# Substitutions in a minibinder against a glycerophosphodiester phosphodiesterase family protein

The surface covered by the binder comprised a strand near the target's N-terminus, the loop and helix that follow it, and a partly hydrophobic stretch near the C-terminus. The target was a glycerophosphodiester phosphodiesterase family protein from Eubacteriales, possibly a single domain of it, and the binder was a 63-residue minibinder.

Target sequence: MGDTKIWAHRGASEYAPENTLEAFELAVAQGADGVELDVQLTKDGELVVIHDETIDRTSNGRGNVIEYTLKELKNFNFNCSNPNYVYAEIPTLKEVYELLKPTNLIINVELKTGIIFYEGIEEKVLKLSKDMDFEDRVIYSSFNHYTIKKIKELNNKARTGLLYCDGWIGILEYAKN

Starting binder sequence: MKITLVEDNGNFELWKIEYINGDGEPAVVFEAKKKRVLTPADLRELRRLAQEETDLPSSIIFQ

Predicted starting complex, target first:
């Protein structure tokens, strides 16, 4: 059966650092059907996996993602959402695709274009997915409707959604306060 | 929106969230709150519980 899909938000992020290879590995080990993750662009145009526009909350560094190169970002420790891990690096989207390629998981890729309008991010994500044979395993999402329109213009067969499951992630904590 | 506790055991809580979606239709999503690292058996039980709670298409989200 399996009509109900189980999604790990930013990976298994309560038990590994969010949006890291470690969190995605754990989601695979748990038997999730998919993961959700967030992508942004670095100064040198690399696709990295991180929710915030800054690195302050999840790493030992400070500042905007867009102001660092990938190499610079790899020098920070991104373990701060779960310090039981001594070390974790920020992944590229390519690294996540490489990790998940031998699995059957679907990936909900959220393009973080609501605050910073990253030029070329849509093209880069679509090209990476095509180059790695991931087009059938990716659902593209964004809170920016122009991003979704642009993805469909660039590839009219792309699976898109604002939030795959009508996403009320975290509403329980809000409602309980 | 209506939020109900479906299951609370030693391994997880499963919460049902009923809402009206953007098309004006009833919809359901579930959130699982883990008490420990979940196993594949835990995920099978979560699927079973969710499927018993609604005939609507649904997803379970966990962190």
């Amino acid at each position: 059966m399996g009509d109900t899909k189980i999604w790990a938000h930013r990976g298994a992020s309560e038990y590994a650092p969010e949006n890291t290879l470690e969190a995605f590995e754990l989601a695979v080990a748990q038997g999730a059907d998919g993961v959700e993750l967030d992508v942004q662009l670095t100064k040198d145009g690399e696709l990295v996996v991180i929710h915030d526009e800054t690195i302050d909350r999840t790493s030992n560094g400070r500042g905007n993602v867009i102001e660092y190169t990938l190499k610079e970002l790899k020098n920070f420790n991104f373990n701060c959402s779960n310090p039981n891990y001594v070390y974790a690096e920020i992944p590229t989207l390519k690294e996540v695709y490489e990790l998940l390629k031998p699995t059957n998981l679907i990936i909900n890729v959220e393009l973080k274009t609501g605050i910073i309008f990253y030029e070329g991010i849509e093209e880069k994500v679509l090209k990476l997915s095509k180059d790695m044979d991931f087009e059938d395993r990716v659902i593209y999402s964004s809170f920016n409707h122009y991003t979704i329109k642009k993805i469909k213009e660039l590839n009219n067969k792309a699976r898109t959604g604002l939030l795959y499951c009508d996403g009320w992630i975290g509403i329980l904590e809000y409602a309980k306060n | 929106m209506k939020i109900t506790l479906v299951e609370d055991n030693g391994n997880f809580e499963l919460w049902k969230i009923e809402y009206i979606n953007g098309d004006g239709e009833p919809a359901v999503v579930f959130e699982a709150k883990k008490k420990r690292v979940l196993t594949p058996a835990d995920l099978r039980e979560l699927r079973r519980l969710a499927q018993e709670e609604t005939d609507l298409p649904s997803s379970i989200i966990f962190q």

All structures were predicted and all outcomes computed from their interfaces; nothing was measured.

In the starting model, the binder's fourth strand paired with the target strand, I60 and F62 making backbone hydrogen bonds to target K5, W7 and H9. From the binder's helix, L43 lay against target I6, Q30 and G31, and R47 formed a salt bridge with target D33. Binder K34, R36 and V37 gathered around target Y15. This design served as the first lead. Below, residues belong to the binder unless assigned to the target.

## 1. E31W and R47N

Together, E31W and R47N scored far below the starting design. E31, in the third strand, had rested against target L172, while R47 had contacted target I6 and D33. The variant could not be placed reliably on the target. Losing the salt bridge and adding a bulky indole were both plausible causes.

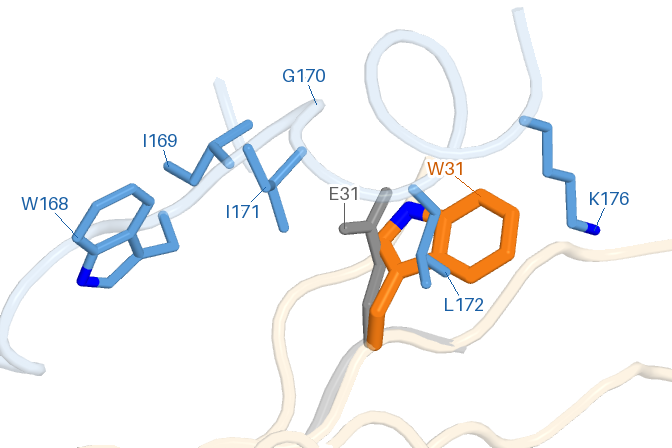
E31W laid onto the earlier pose near target W168, I171 and L172, with the old side chain gray, the new one orange and target residues blue. These views use one predicted model apiece and draw its polar contacts as dashes; some don't hold up in repeat predictions, and the text doesn't count them.

## 2. P57D

P57D was predicted to be strongly advantageous, and the variant became the current lead. Proline, in the loop before the fourth strand, had made no consistent target contact. Aspartate lay against target D3 and hydrogen-bonded to its backbone, while D55 gained a backbone bond with target G2 and R47 reached target T4. Proline restricts the backbone and lacks an amide hydrogen, so replacing it may have let the loop settle along the target's N-terminus.

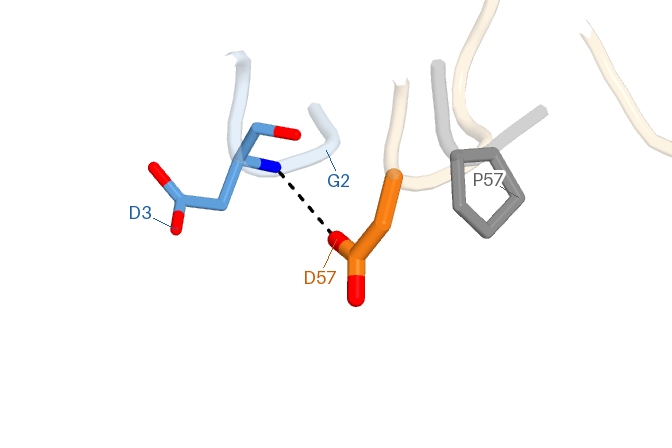
P57D beside target G2 and D3.

## 3. K34H, R36Y and D55M

With K34H, R36Y and D55M, the design was more likely to bind, by the model, and all three were carried forward. At the end of the third strand, histidine contacted target E14 and Y15, where lysine in the preceding lead had reached only the tyrosine. In the adjoining loop, Y36 merely grazed target Y15, losing the arginine's backbone hydrogen bond. M55 kept the backbone bond with target G2 and added packing against target M1. The added packing may have outweighed the losses, which included I3 against target L172.

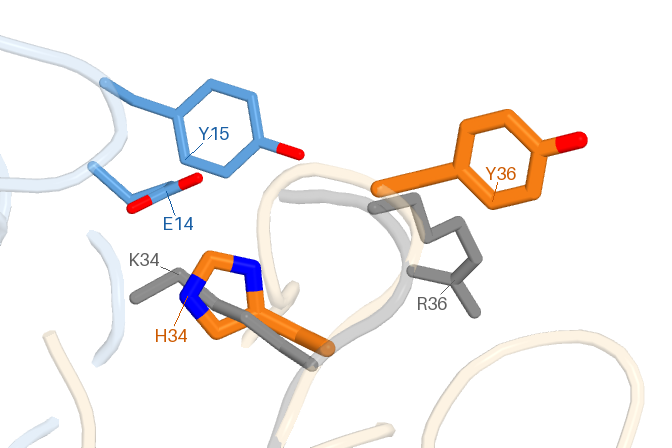
K34H and R36Y beside target E14 and Y15.

## 4. E31P

E31P alone was predicted to be severely damaging. The glutamate had only brushed target W168 in the current lead, yet the variant had no dependable binding pose. Because proline interrupts the hydrogen bonding of a sheet, the likely cause was disruption of the binder's own third strand.

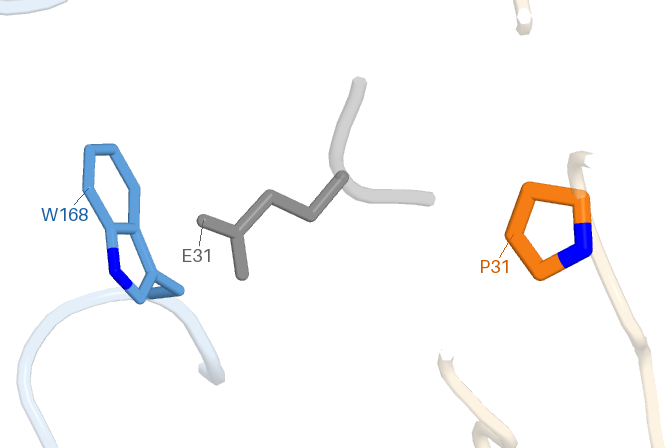
E31P laid onto the earlier pose near target W168.

## 5. E31H, R47E and D57K

The variant carrying E31H, R47E and D57K scored below the current lead. E47 put a negative charge near target D33, where arginine had formed a salt bridge. K57 lost the hydrogen bond to target D3 and hardly reached that residue despite their opposite charges, and H31 found no lasting partner. Repulsion and a loosened loop probably contributed, although their effects were not separated.

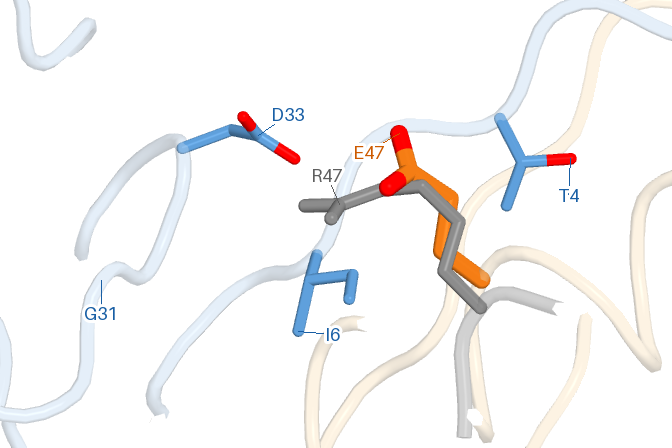
R47E among target T4, I6, G31 and D33.

## 6. Y19H, V29L and H34D

Y19H, V29L and H34D were predicted to be tolerated, leaving the current lead in place. H19, in the second strand, grazed target Y164, where tyrosine had lacked a regular contact. L29, like valine, only skimmed target W168. D34 retained packing against target E14 and Y15, which may explain why placing it near a like charge carried no evident net cost.

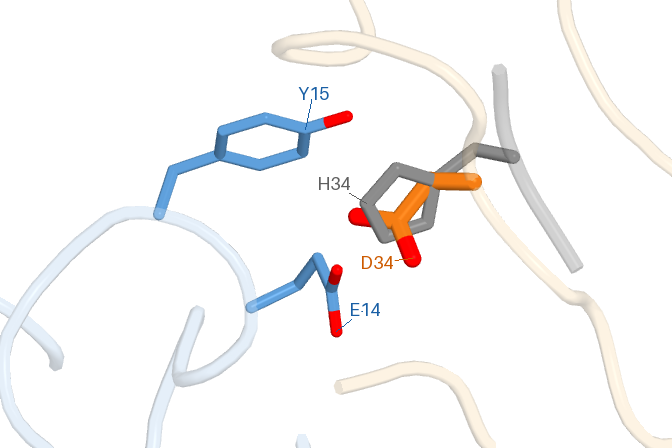
H34D beside target E14 and Y15.

## 7. Y36R

The reversion Y36R scored level with the current lead and was not retained. Arginine restored the backbone hydrogen bond to target Y15, and Q63 gained bonds to target H9 and S13. These additions brought no net benefit, and the tyrosine appeared unnecessary for the gain in variant 3.

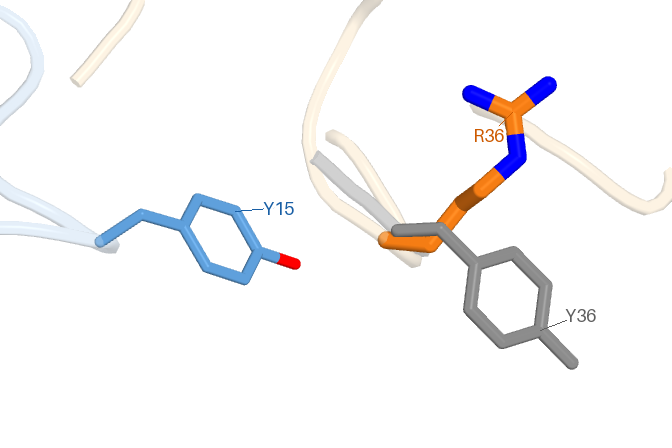
Y36R next to target Y15.

## 8. M55D

Another reversion, M55D, made no appreciable difference to the prediction, and methionine stayed. Aspartate gave up the packing against target M1 but preserved the backbone bond with target G2. By elimination, variants 7 and 8 pointed toward K34H as the useful part of variant 3, although it was never tested alone.

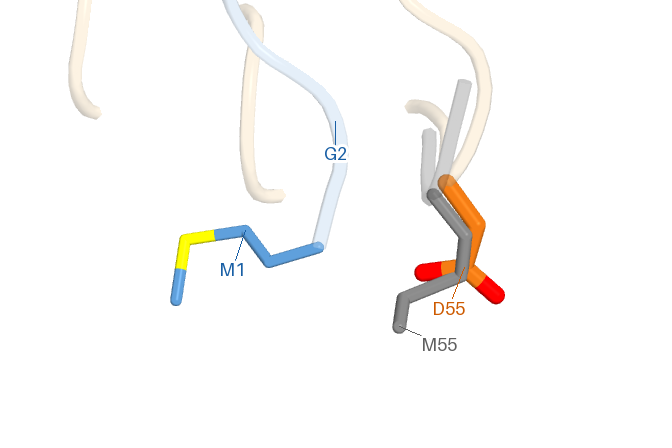
M55D beside target M1 and G2.

## 9. E31M, Y36W and Q63L

Combining E31M, Y36W and Q63L made binding much less likely, by the model. M31 contacted target L172, and the W36 backbone bonded to target Y15, but the pose shifted. The terminal Q63 had made backbone bonds with target S13 and E14. Leucine instead lay against target I6 and paired with target W7 and H9, previously the partners of F62, while P40 lost target Q30. A hydrophobic terminus may have drawn the strand out of register.

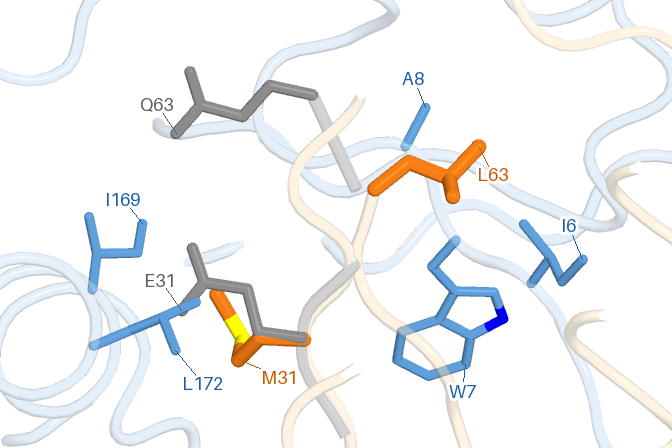
Q63L and E31M near target I6, W7, A8 and L172, with the old binder laid onto the new pose.

## 10. T4S

T4S was predicted to be neutral and was not carried forward. Neither threonine nor serine at this first-strand position engaged the target consistently, so removing a methyl group presumably mattered little to the interface.

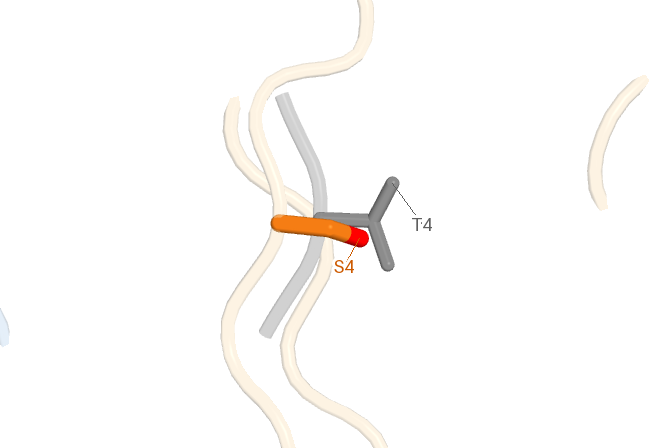
T4S in the binder, with no target residue near enough to be drawn.

## 11. Y19F, L43F and Q51D

As a set, Y19F, L43F and Q51D were predicted to be damaging. F19 gained packing against target Y164, F43 met the same target residues as leucine, and D51, in the helix, replaced a faint contact with a hydrogen bond to target T4. However, P40 lost target Q30, R47 lost its packing against target T4, and M55 lost its backbone bond with target G2. The larger ring at position 43 may have displaced the helix, though D51 could also have disturbed its neighbours.

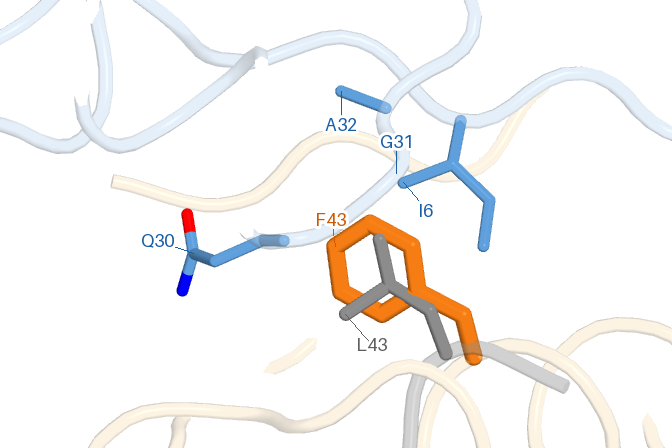
L43F among target I6, Q30, G31 and A32.

## 12. P40S and F62M

The pairing of P40S with F62M scored below the current lead. In the helix, S40 exchanged proline's packing against target Q30 for a hydrogen bond to that residue's backbone. M62 preserved the strand pairing but lost the ring's packing against target W7, A12 and A32. Flexible methionine probably filled this site less well, although P40S may have shared the cost.

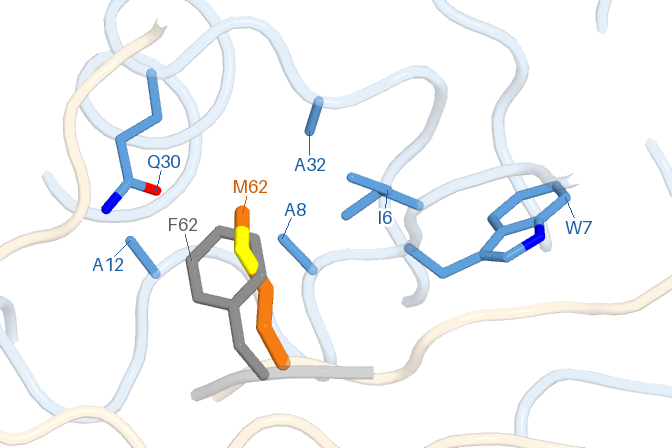
F62M among target I6, W7, A8, A12, Q30 and A32.

## 13. S58I

On its own, S58I left the design far less likely to bind, by the model. Both residues, in the fourth strand, made backbone bonds with target D3 and K5, but isoleucine replaced serine's hydrogen bond to target T4 with simple packing. New bonds from R47 and Q51 did not compensate. The position apparently needed a hydroxyl, a small side chain, or both.

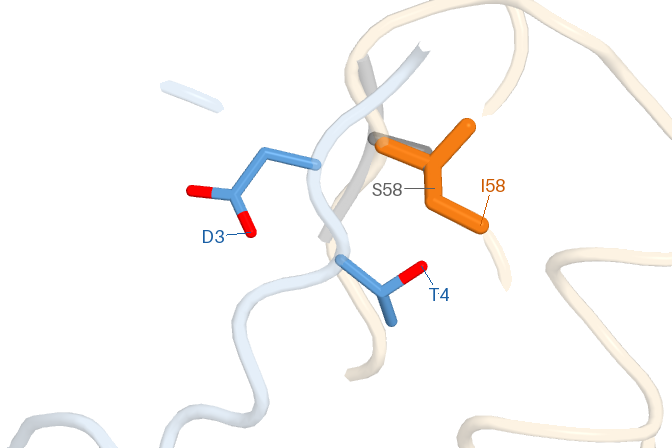
S58I beside target D3 and T4.

## 14. E31L, H34D and V37I

The variant with E31L, H34D and V37I scored far below the current lead. No reliable pose emerged, so its contacts could not explain the result. Previously, E31 had brushed target W168, H34 had contacted target E14 and Y15, and V37 had held target Y15 through packing and a backbone bond. Since H34D had been tolerated in variant 6, suspicion fell more on E31L, V37I or the combination.

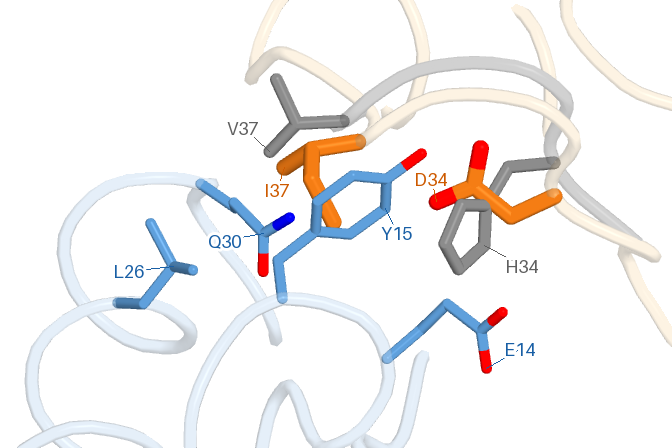
V37I and H34D laid onto the earlier pose near target E14, Y15, L26 and Q30.

## 15. H34P and F62Y

H34P with F62Y was predicted to be advantageous, and this variant became the current lead. Y62 kept the strand pairing and most of phenylalanine's packing while adding a hydrogen bond to target Q30. P34 lost target E14 and only grazed target Y15, but K35 gained a backbone bond to that tyrosine and V37 reached target L26. The gain could have come from matching a hydroxyl to a polar neighbour, from the rearranged loop, or from both.

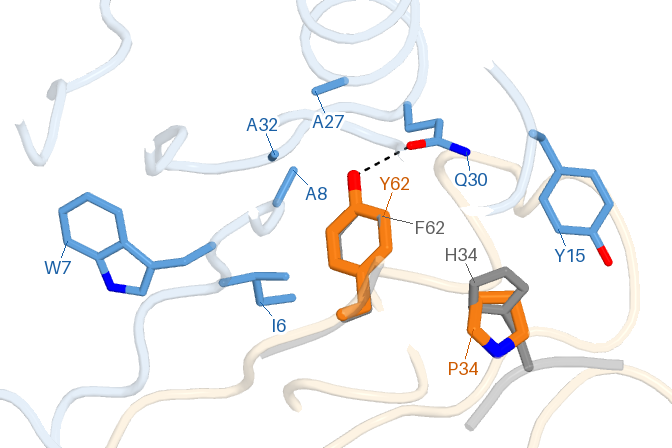
F62Y and H34P with target I6, W7, A8, Y15 and Q30.

## 16. K35F, D57R and Q63L

K35F, D57R and Q63L together were predicted to be highly damaging. F35 lost the backbone bond to target Y15, and R57 kept only a marginal contact with target D3. L63 left target E14 to lie against target I6 and pair with target W7 and H9, and the pose shifted. Q63L was the only substitution shared with variant 9, which strengthened the inference that it altered the strand register.

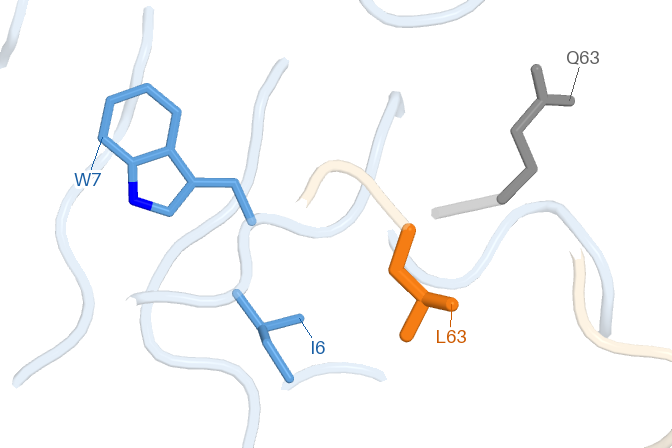
Q63L near target I6 and W7, with the old binder laid onto the new pose.

## The final design and the target's preferences

Variant 15 was the best design overall. It carried K34P, R36Y, D55M, P57D and F62Y relative to the start, scored far above that design, and had a confidently predicted interface.

Final binder sequence: MKITLVEDNGNFELWKIEYINGDGEPAVVFEAKPKYVLTPADLRELRRLAQEETMLDSSIIYQ

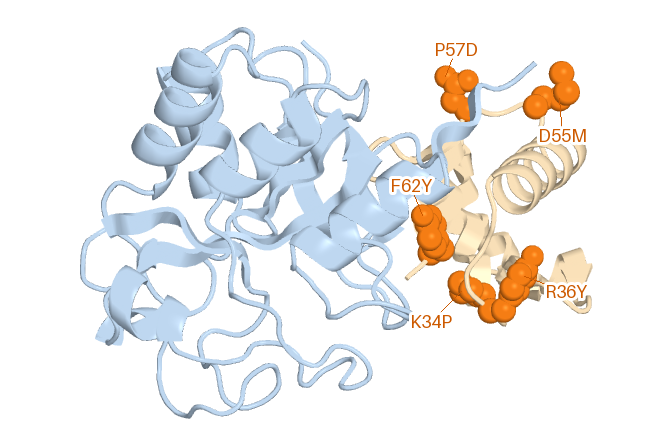
The whole final complex, with the target pale blue, the binder pale orange and side chains that differ from the start as orange spheres.

The predictions favored a binder whose residues 55 to 63 ran along the target's N-terminal segment, held by backbone hydrogen bonds. The clearest side-chain preferences, each supported by a single substitution, were aspartate over proline at 57, beside target D3, and serine over isoleucine at 58, beside target T4. Combined substitutions suggested an aromatic ring at 62, with tyrosine able to bond to target Q30, and arginine at 47 opposite target D33. More tentatively, they supported keeping P40 and L43 against the target helix. Positions 4, 36 and 55 accepted the alternatives tested singly, and position 34 accommodated varied chemistry.

The predictions disfavored proline at 31, within the third strand. Every other replacement of E31 also occurred in a poorer variant, although always alongside other changes and for reasons its sparse contacts did not reveal. Basic residues at 57 and leucine at 63 likewise appeared only in poorer combinations. Overall, the models favored preserving the strand register and its polar contacts over adding hydrophobic bulk.